# Mutations in a nanobody designed against a ribonuclease P protein

The target was the ribonuclease P protein component from *Cycloclasticus*.

Target sequence: MLTVLARKKNLSGARLGLAIAKKNVKRAVKRNAIKRVVRESFRQQKEHLSGYDFVILCRHKAASASKKELATSINRHWIRFMKSE

Starting nanobody, numbered sequentially along the chain: QVQLVESGGGLVQAGGSLRLSCAASGRIDSNLIRGWFRQAQGKEREFVATINGGGTGTYYTNSVKGRFTISRDDATNTVYLQMNSLKPEDTAIYYCAASKWFAVDPSEWEDVVEYWGQGTQVTVSS

The predicted pose of the binder on its target:
């Protein structure tokens, strides 16, 4: 559904990029809904994500996912990241 | 352009050890995430281990934890996989990989790998 990529940066803060390809999510309304869910989840976790840049990729399955499913997916990735870093 | 070259594969008895090496040619950024995948005959390629730039973050698939150790030498642009307590099920072609990004879920990293080696065969006999 969602893939979270990360790379270490030198210092403070965390940055978020979104790569929501039209080929995977054709409707602009859906792409914007995904962006809002991801950005809100990132905002809630940002203090714990400092020192890294992130890129969120949408897989094709994201086009049919509910807001709840998307939020569950992205939050699971943040939890996994924080446990390993 | 970067090329990755694996070495150190071979035949070993169960319980034995091998150390794989992956040398990178060209100017490679020391911040690249490096790692290893393997593919047994008739199976899909699977993630084995990864090490981030700077060497502080390592991840292993569950079946190799405690037996395999990934390390890197940034001066030589080389990544190593020390494989101990080898089992017949570790038999596979081992590929090294490099990418600017790591996937937070390591099972998803294959789709974003930018550079692949050609592979080295590891065969573990009983």
């Amino acid at each position: 559904m969602l893939t979270v990529l990360a790379r270490k940066k030198n210092l403070s803060g965390a940055r978020l990029g979104l790569a929501i390809a039209k080929k995977n999510v054709k409707r602009a309304v859906k792409r914007n809904a995904i962006k809002r869910v991801v950005r809100e989840s990132f905002r809630q976790q940002k203090e714990h994500l400092s020192g890294y840049d992130f890129v969120i990729l949408c897989r094709h399955k994201a086009a049919s996912a509910s807001k709840k499913e998307l939020a569950t997916s992205i939050n699971r990735h943040w939890i996994r990241f924080m446990k390993s870093e | 352009q970067v090329q990755l070259v694996e070495s150190g594969g071979g035949l070993v008895q169960a319980g034995g050890s091998l150390r794989l090496s992956c040398a990178a040619s060209g100017r490679i950024d020391s911040n690249l995430i490096r790692g290893w995948f393997r593919q047994a005959q008739g199976k899909e390629r699977e993630f084995v281990a990864t090490i981030n730039g700077g060497g502080t973050g390592t991840y292993y698939t569950n079946s190799v934890k405690g037996r395999f150790t990934i390390s890197r030498d940034d001066a030589t642009n080389t990544v190593y996989l020390q494989m101990n307590s080898l089992k017949p099920e570790d038999t596979a072609i081992y590929y090294c990989a490099a990418s600017k990004w790591f996937a937070v879920d390591p099972s998803e990293w294959e789709d974003v790998v930018e550079y692949w080696g050609q592979g080295t065969q590891v065969t573990v006999s009983s």

All structures and binding effects described here were computed, and none was measured.

## T56Y and D105S

The first design combined T56Y in CDR2 with D105S in CDR3, and was predicted to bind far more weakly than the starting nanobody, which remained the baseline. T56 had only grazed target K8, and D105 target H77 and R80. The mutant could not be placed reliably on the target, so the contacts left the loss unexplained.

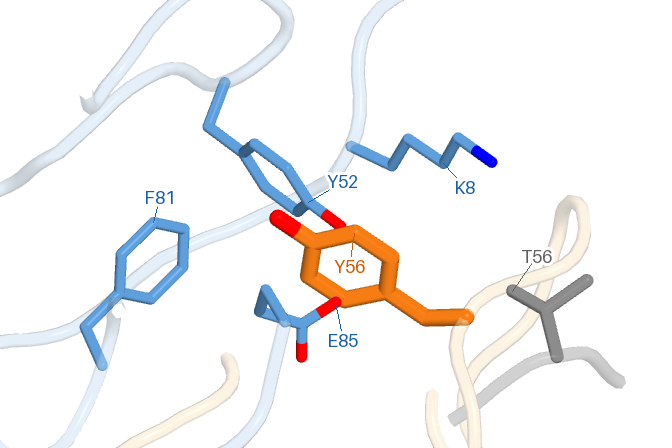
T56Y, laid onto the earlier pose near target K8, Y52, F81 and E85, with the old side chain gray, the new one orange and target residues blue. In every panel, a dashed line is a polar contact in that particular model; the discussion ignores those that don't recur across predictions.

## F102V and A103V

Mutating two CDR3 neighbors, F102V and A103V, gave a large predicted loss, and the design was discarded. F102 had formed a backbone hydrogen bond with target A6 and packed against A6 and Y52, while A103 lightly touched target V4 and L5. No dependable pose emerged. Losing the aromatic ring or crowding the target strand with a branched side chain could each have contributed.

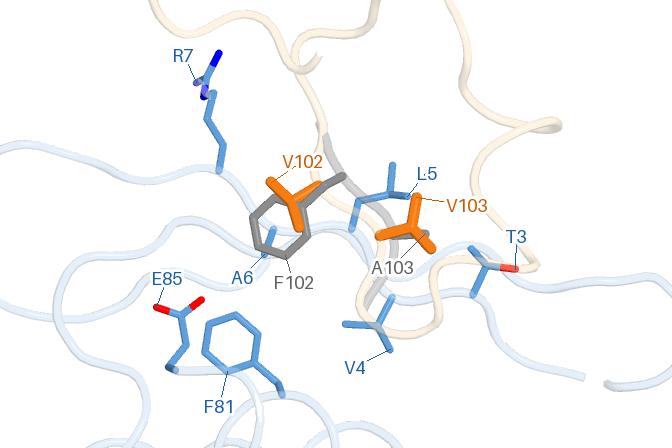
F102V and A103V beside target residues T3 to R7, F81 and E85.

## K100L and D105N

The CDR3 mutations K100L and D105N were together predicted to be helpful, and both entered the baseline. Lysine had barely reached target R7, whereas leucine packed against it. This plausibly replaced an unfavorable pairing of positive charges with nonpolar contact along the arginine side chain. N105 only brushed target R80, and binder E108 lost its hydrogen bond to target H77. Neither mutation was tested alone.

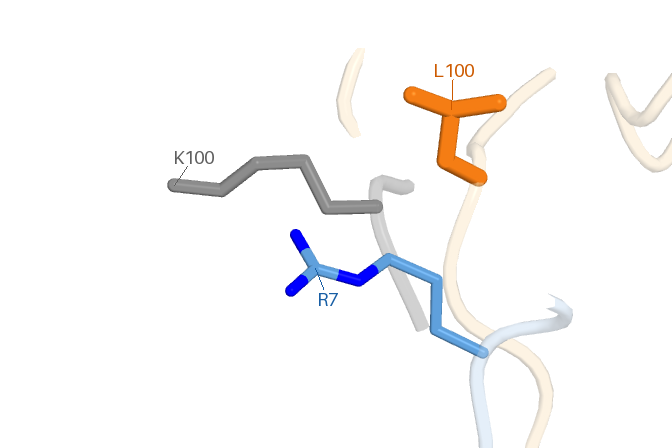
K100L next to target R7.

## T56H, Y59F, F102W and E108H

A design carrying T56H and Y59F in CDR2 and F102W and E108H in CDR3 was predicted to bind much more weakly and was set aside. H56 gained a hydrogen bond to the backbone of target E85, and H108 preserved the bond to target T3, but F59 lacked the hydroxyl that had bonded to target S84. W102 kept the backbone bond to target A6 yet lost the phenylalanine's packing on A6, Y52, F81 and E85, suggesting that the larger ring fitted poorly. Binder V104 also lost a backbone hydrogen bond to target R80.

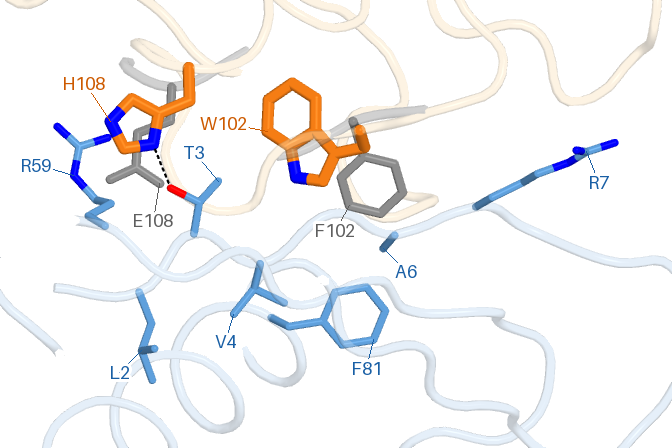
F102W and E108H with target T3, V4, A6, R7, R59 and F81.

## N52H and V104W

N52H in CDR2 with V104W in CDR3 produced a predicted loss, leaving the baseline unchanged. V104 had made a backbone hydrogen bond with target V4 and nestled among V4, H77, R80 and F81. Tryptophan retained only the packing on R80 and F81, as though too bulky to sit between strand and helix. Binder W101 and F102 also shed contacts, and H52 lost a faint one with target E85, although binder N31 gained a bond to the backbone of target K8.

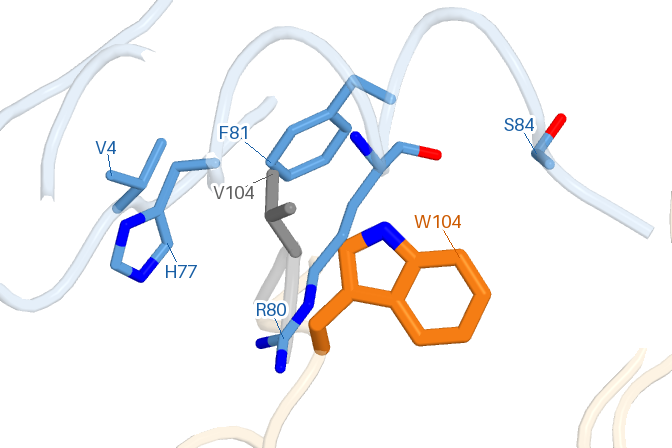
V104W among target V4, H77, R80, F81 and S84.

## G55P and L100Y

G55P in CDR2 and L100Y in CDR3 were predicted to be harmless as a pair, but brought no advantage and were not kept. Proline added packing on target F81 and S84, and binder T56 also reached S84. However, Y100 merely skimmed target A6 and R7, and binder F102 lost contact with target E85. These changes may have offset one another.

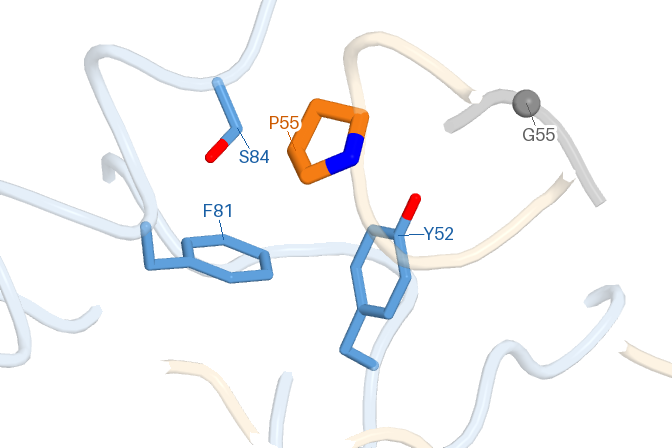
G55P near target Y52, F81 and S84, with the old binder laid onto the new pose.

## G57N and V112A

With G57N in CDR2 and V112A in CDR3, the nanobody was predicted to bind far more tightly, and this design became the baseline. N57 made only a glancing contact with target S84. Alanine still packed on target L5, as valine had, and binder D111 now packed on target L57. The smaller side chain may have let the loop settle closer to the sheet, although these modest changes did not fully explain so large an effect.

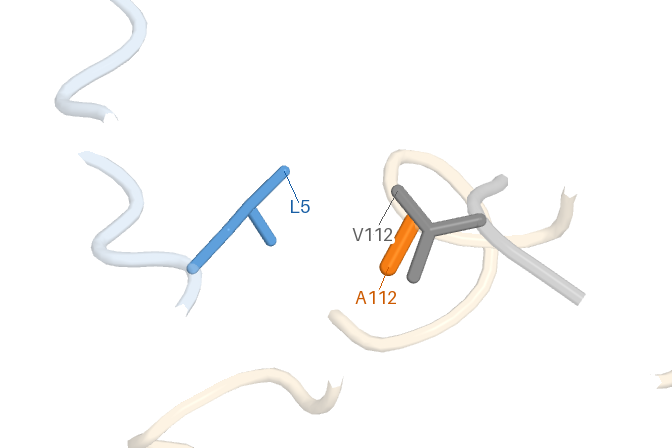
V112A against target L5.

## S107P and D111Y

Introducing S107P and D111Y into CDR3 left predicted binding about the same, and the baseline stood. Neither residue at position 107 made steady contact with the target. Tyrosine gave up the aspartate's salt bridge to target R59 but packed on T3, L57 and R59, so broader packing apparently compensated for the lost charge pair.

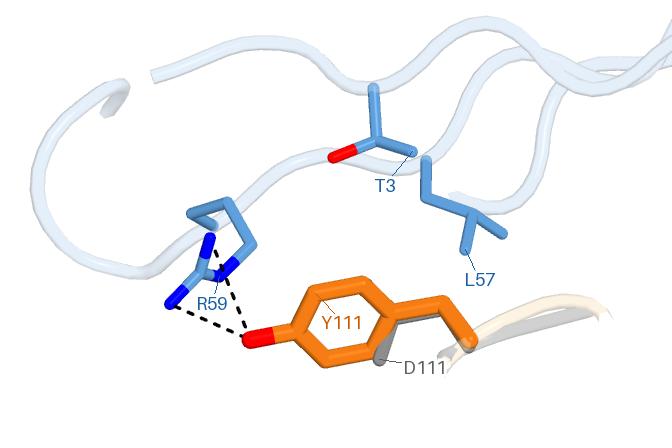
D111Y with target T3, L57 and R59.

## Y59G and F102S

Y59G in CDR2 and F102S in CDR3 were jointly predicted to be harmful and were dropped. By this point Y59 barely met target S84, and glycine made no steady contact. Serine preserved the backbone bond to target A6 and added another hydrogen bond to that backbone, but the packing on A6, Y52 and F81 disappeared. The extra bond seemed a poor substitute for a ring on this largely nonpolar patch.

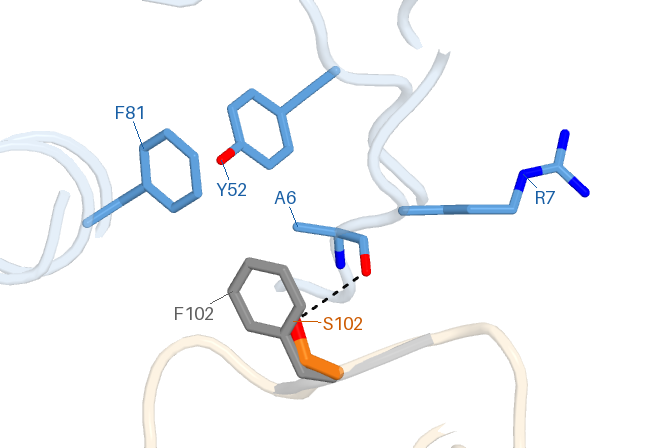
F102S near target A6, R7, Y52 and F81.

## E108P and A112V

The CDR3 pair E108P and A112V led to a predicted loss and was not retained. Proline lost the glutamate's hydrogen bond to target T3. The restored valine still packed on target L5, but binder D111 lost both its packing on target L57 and its salt bridge to R59, despite new contacts between binder N31 and target K8 and N10. This was consistent with alanine allowing a closer fit, though the proline could equally have disturbed the loop.

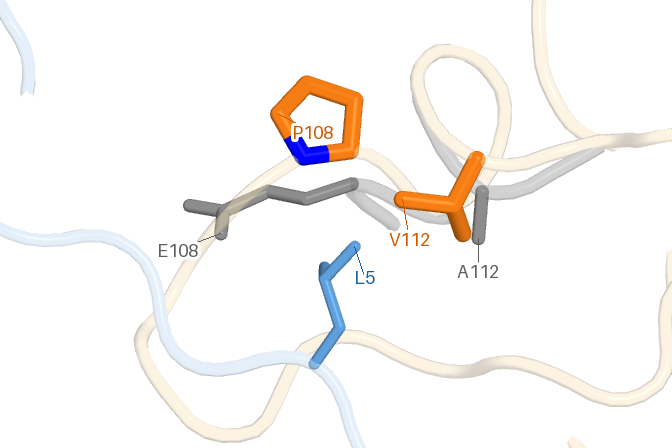
E108P and A112V, with target L5 drawn and the old binder laid onto the new pose.

## Y59E, F102D, V104A and D111N

Combining Y59E in CDR2 with F102D, V104A and D111N in CDR3 caused a large predicted loss, so the baseline was kept. E59 and D102 both formed salt bridges with target R80. Yet D102 no longer packed on target A6 or Y52, A104 no longer packed on R80, and N111 lost contact with target L57 and R59. Binder W101 also slipped from target D53 and F54. The new charge pairs, probably exposed to water, appeared unable to repay the lost packing.

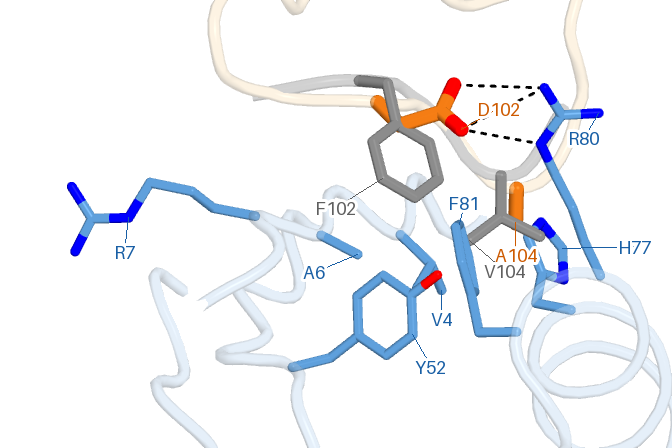
F102D and V104A among target V4, A6, Y52, H77, R80 and F81.

## A103M and E108T

A103M and E108T, both in CDR3, were predicted to be very harmful together and were not adopted. A103 had lain lightly against target V4 and L5, and E108 had hydrogen-bonded to target T3. The mutant had no trustworthy pose, but lack of room at position 103 would fit both this result and the earlier one with valine.

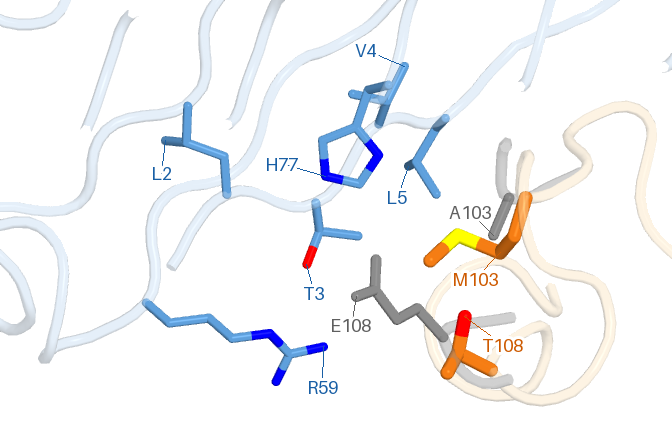
A103M and E108T near target T3, V4, L5, R59 and H77.

## E108D and D111Y

E108D with D111Y in CDR3 was predicted to be harmless, with no gain to displace the baseline. The shorter D108 kept the hydrogen bond to target T3, packed against it and formed a salt bridge with target R59, while Y111 packed on target L57. In effect, the salt bridge moved from binder position 111 to 108, which may explain the even result.

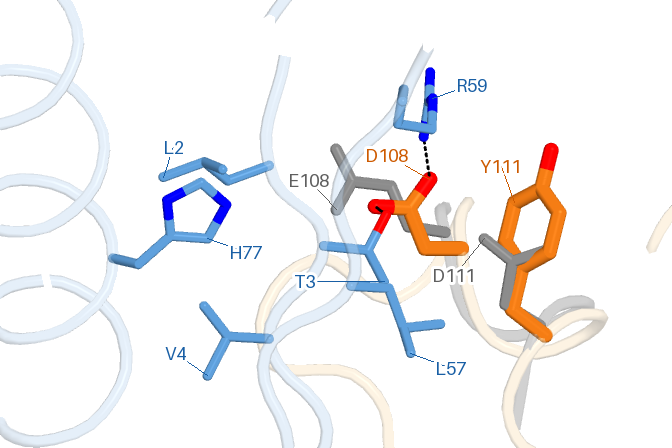
E108D and D111Y with target T3, V4, L57 and R59.

## W101A, E108N, D111M and A112M

A design with W101A, E108N, D111M and A112M in CDR3 was predicted to bind far more weakly and was abandoned. No reliable complex was obtained. W101 had covered target L5, A6, R7, D53, F54 and V55, a surface that alanine could not span. Its removal was a likely cause, although the residues facing target T3, L57, R59 and L5 changed at the same time.

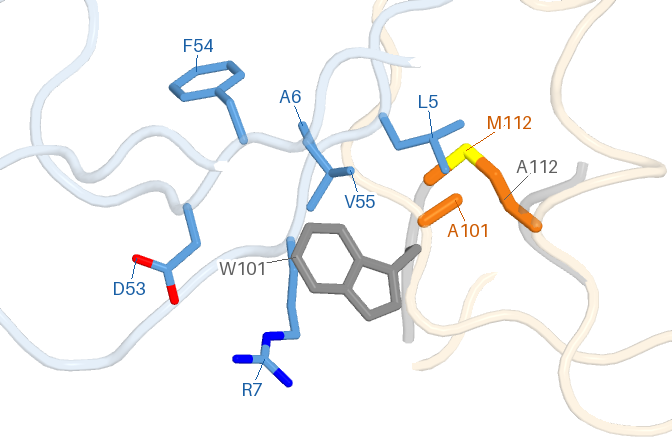
W101A and A112M, laid onto the earlier pose near target L5 to R7 and D53 to V55.

## S107P, E108D, E110G and D111Y

Together, the CDR3 mutations S107P, E108D, E110G and D111Y yielded a predicted gain, and all four joined the baseline. D108 hydrogen-bonded to and packed on target T3, and Y111 packed on target L57 and R59 in place of the salt bridge. P107 and G110 made no steady target contacts. D111Y had been neutral alongside either S107P or E108D, so the gain may have come from E110G or from the full combination, perhaps through the shape of the loop.

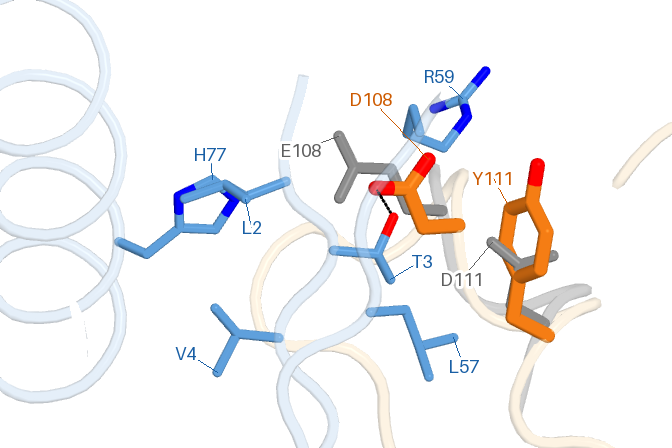
E108D and D111Y beside target T3, V4, L57 and R59.

## Y59F, W101A, A103V and Y111W

Y59F in CDR2, combined with W101A, A103V and Y111W in CDR3, resulted in a large predicted loss, and the baseline was retained. The mutant could not be positioned with confidence. Y59 had no steady target contact to lose, whereas Y111 had packed on target L57 and R59. Suspicion fell mainly on removing the broad W101 contact and enlarging A103, since each had appeared in an earlier design without a reliable pose.

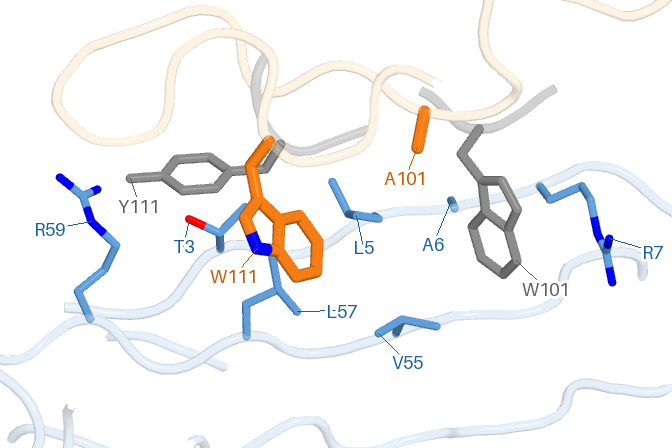
W101A and Y111W, laid onto the earlier pose near target L5, R7, V55, L57 and R59.

## The resulting design and the target's preferences

The best design carried G57N, K100L, D105N, S107P, E108D, E110G, D111Y and V112A. It was predicted to bind far more tightly than the starting nanobody, with a confidently modelled interface.

Final sequence: QVQLVESGGGLVQAGGSLRLSCAASGRIDSNLIRGWFRQAQGKEREFVATINGGGTNTYYTNSVKGRFTISRDDATNTVYLQMNSLKPEDTAIYYCAASLWFAVNPPDWGYAVEYWGQGTQVTVSS

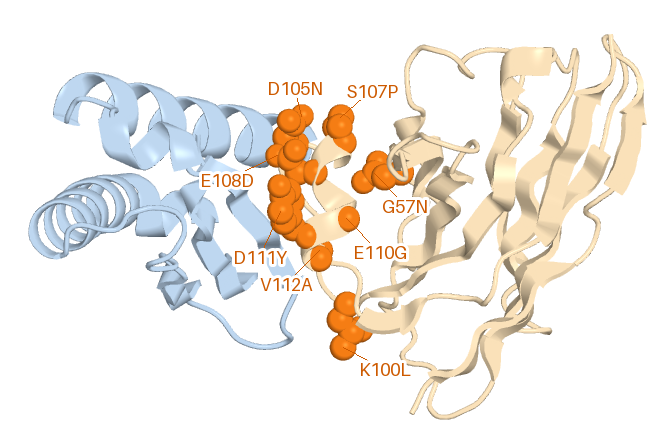
The whole final complex, with the target pale blue, the binder pale orange and side chains that differ from the start as orange spheres.

The predictions favored an interface carried by CDR3, with the backbones of binder residues 102 and 104 hydrogen-bonded to target A6 and V4. Around those bonds they favored tryptophan at 101 across the target sheet, phenylalanine at 102 against target A6, Y52 and F81, and a compact valine at 104 between strand and helix. At the margins, the better designs had leucine at 100 against target R7, an acidic residue at 108 bonded to target T3, aspartate or tyrosine at 111 facing target L57 and R59, and alanine at 112 on target L5.

The predictions disfavored designs that removed W101, replaced F102, enlarged A103, changed the size of V104 or traded central packing for polar contacts. Because mutations always came in groups, these preferences remain inferences about individual positions.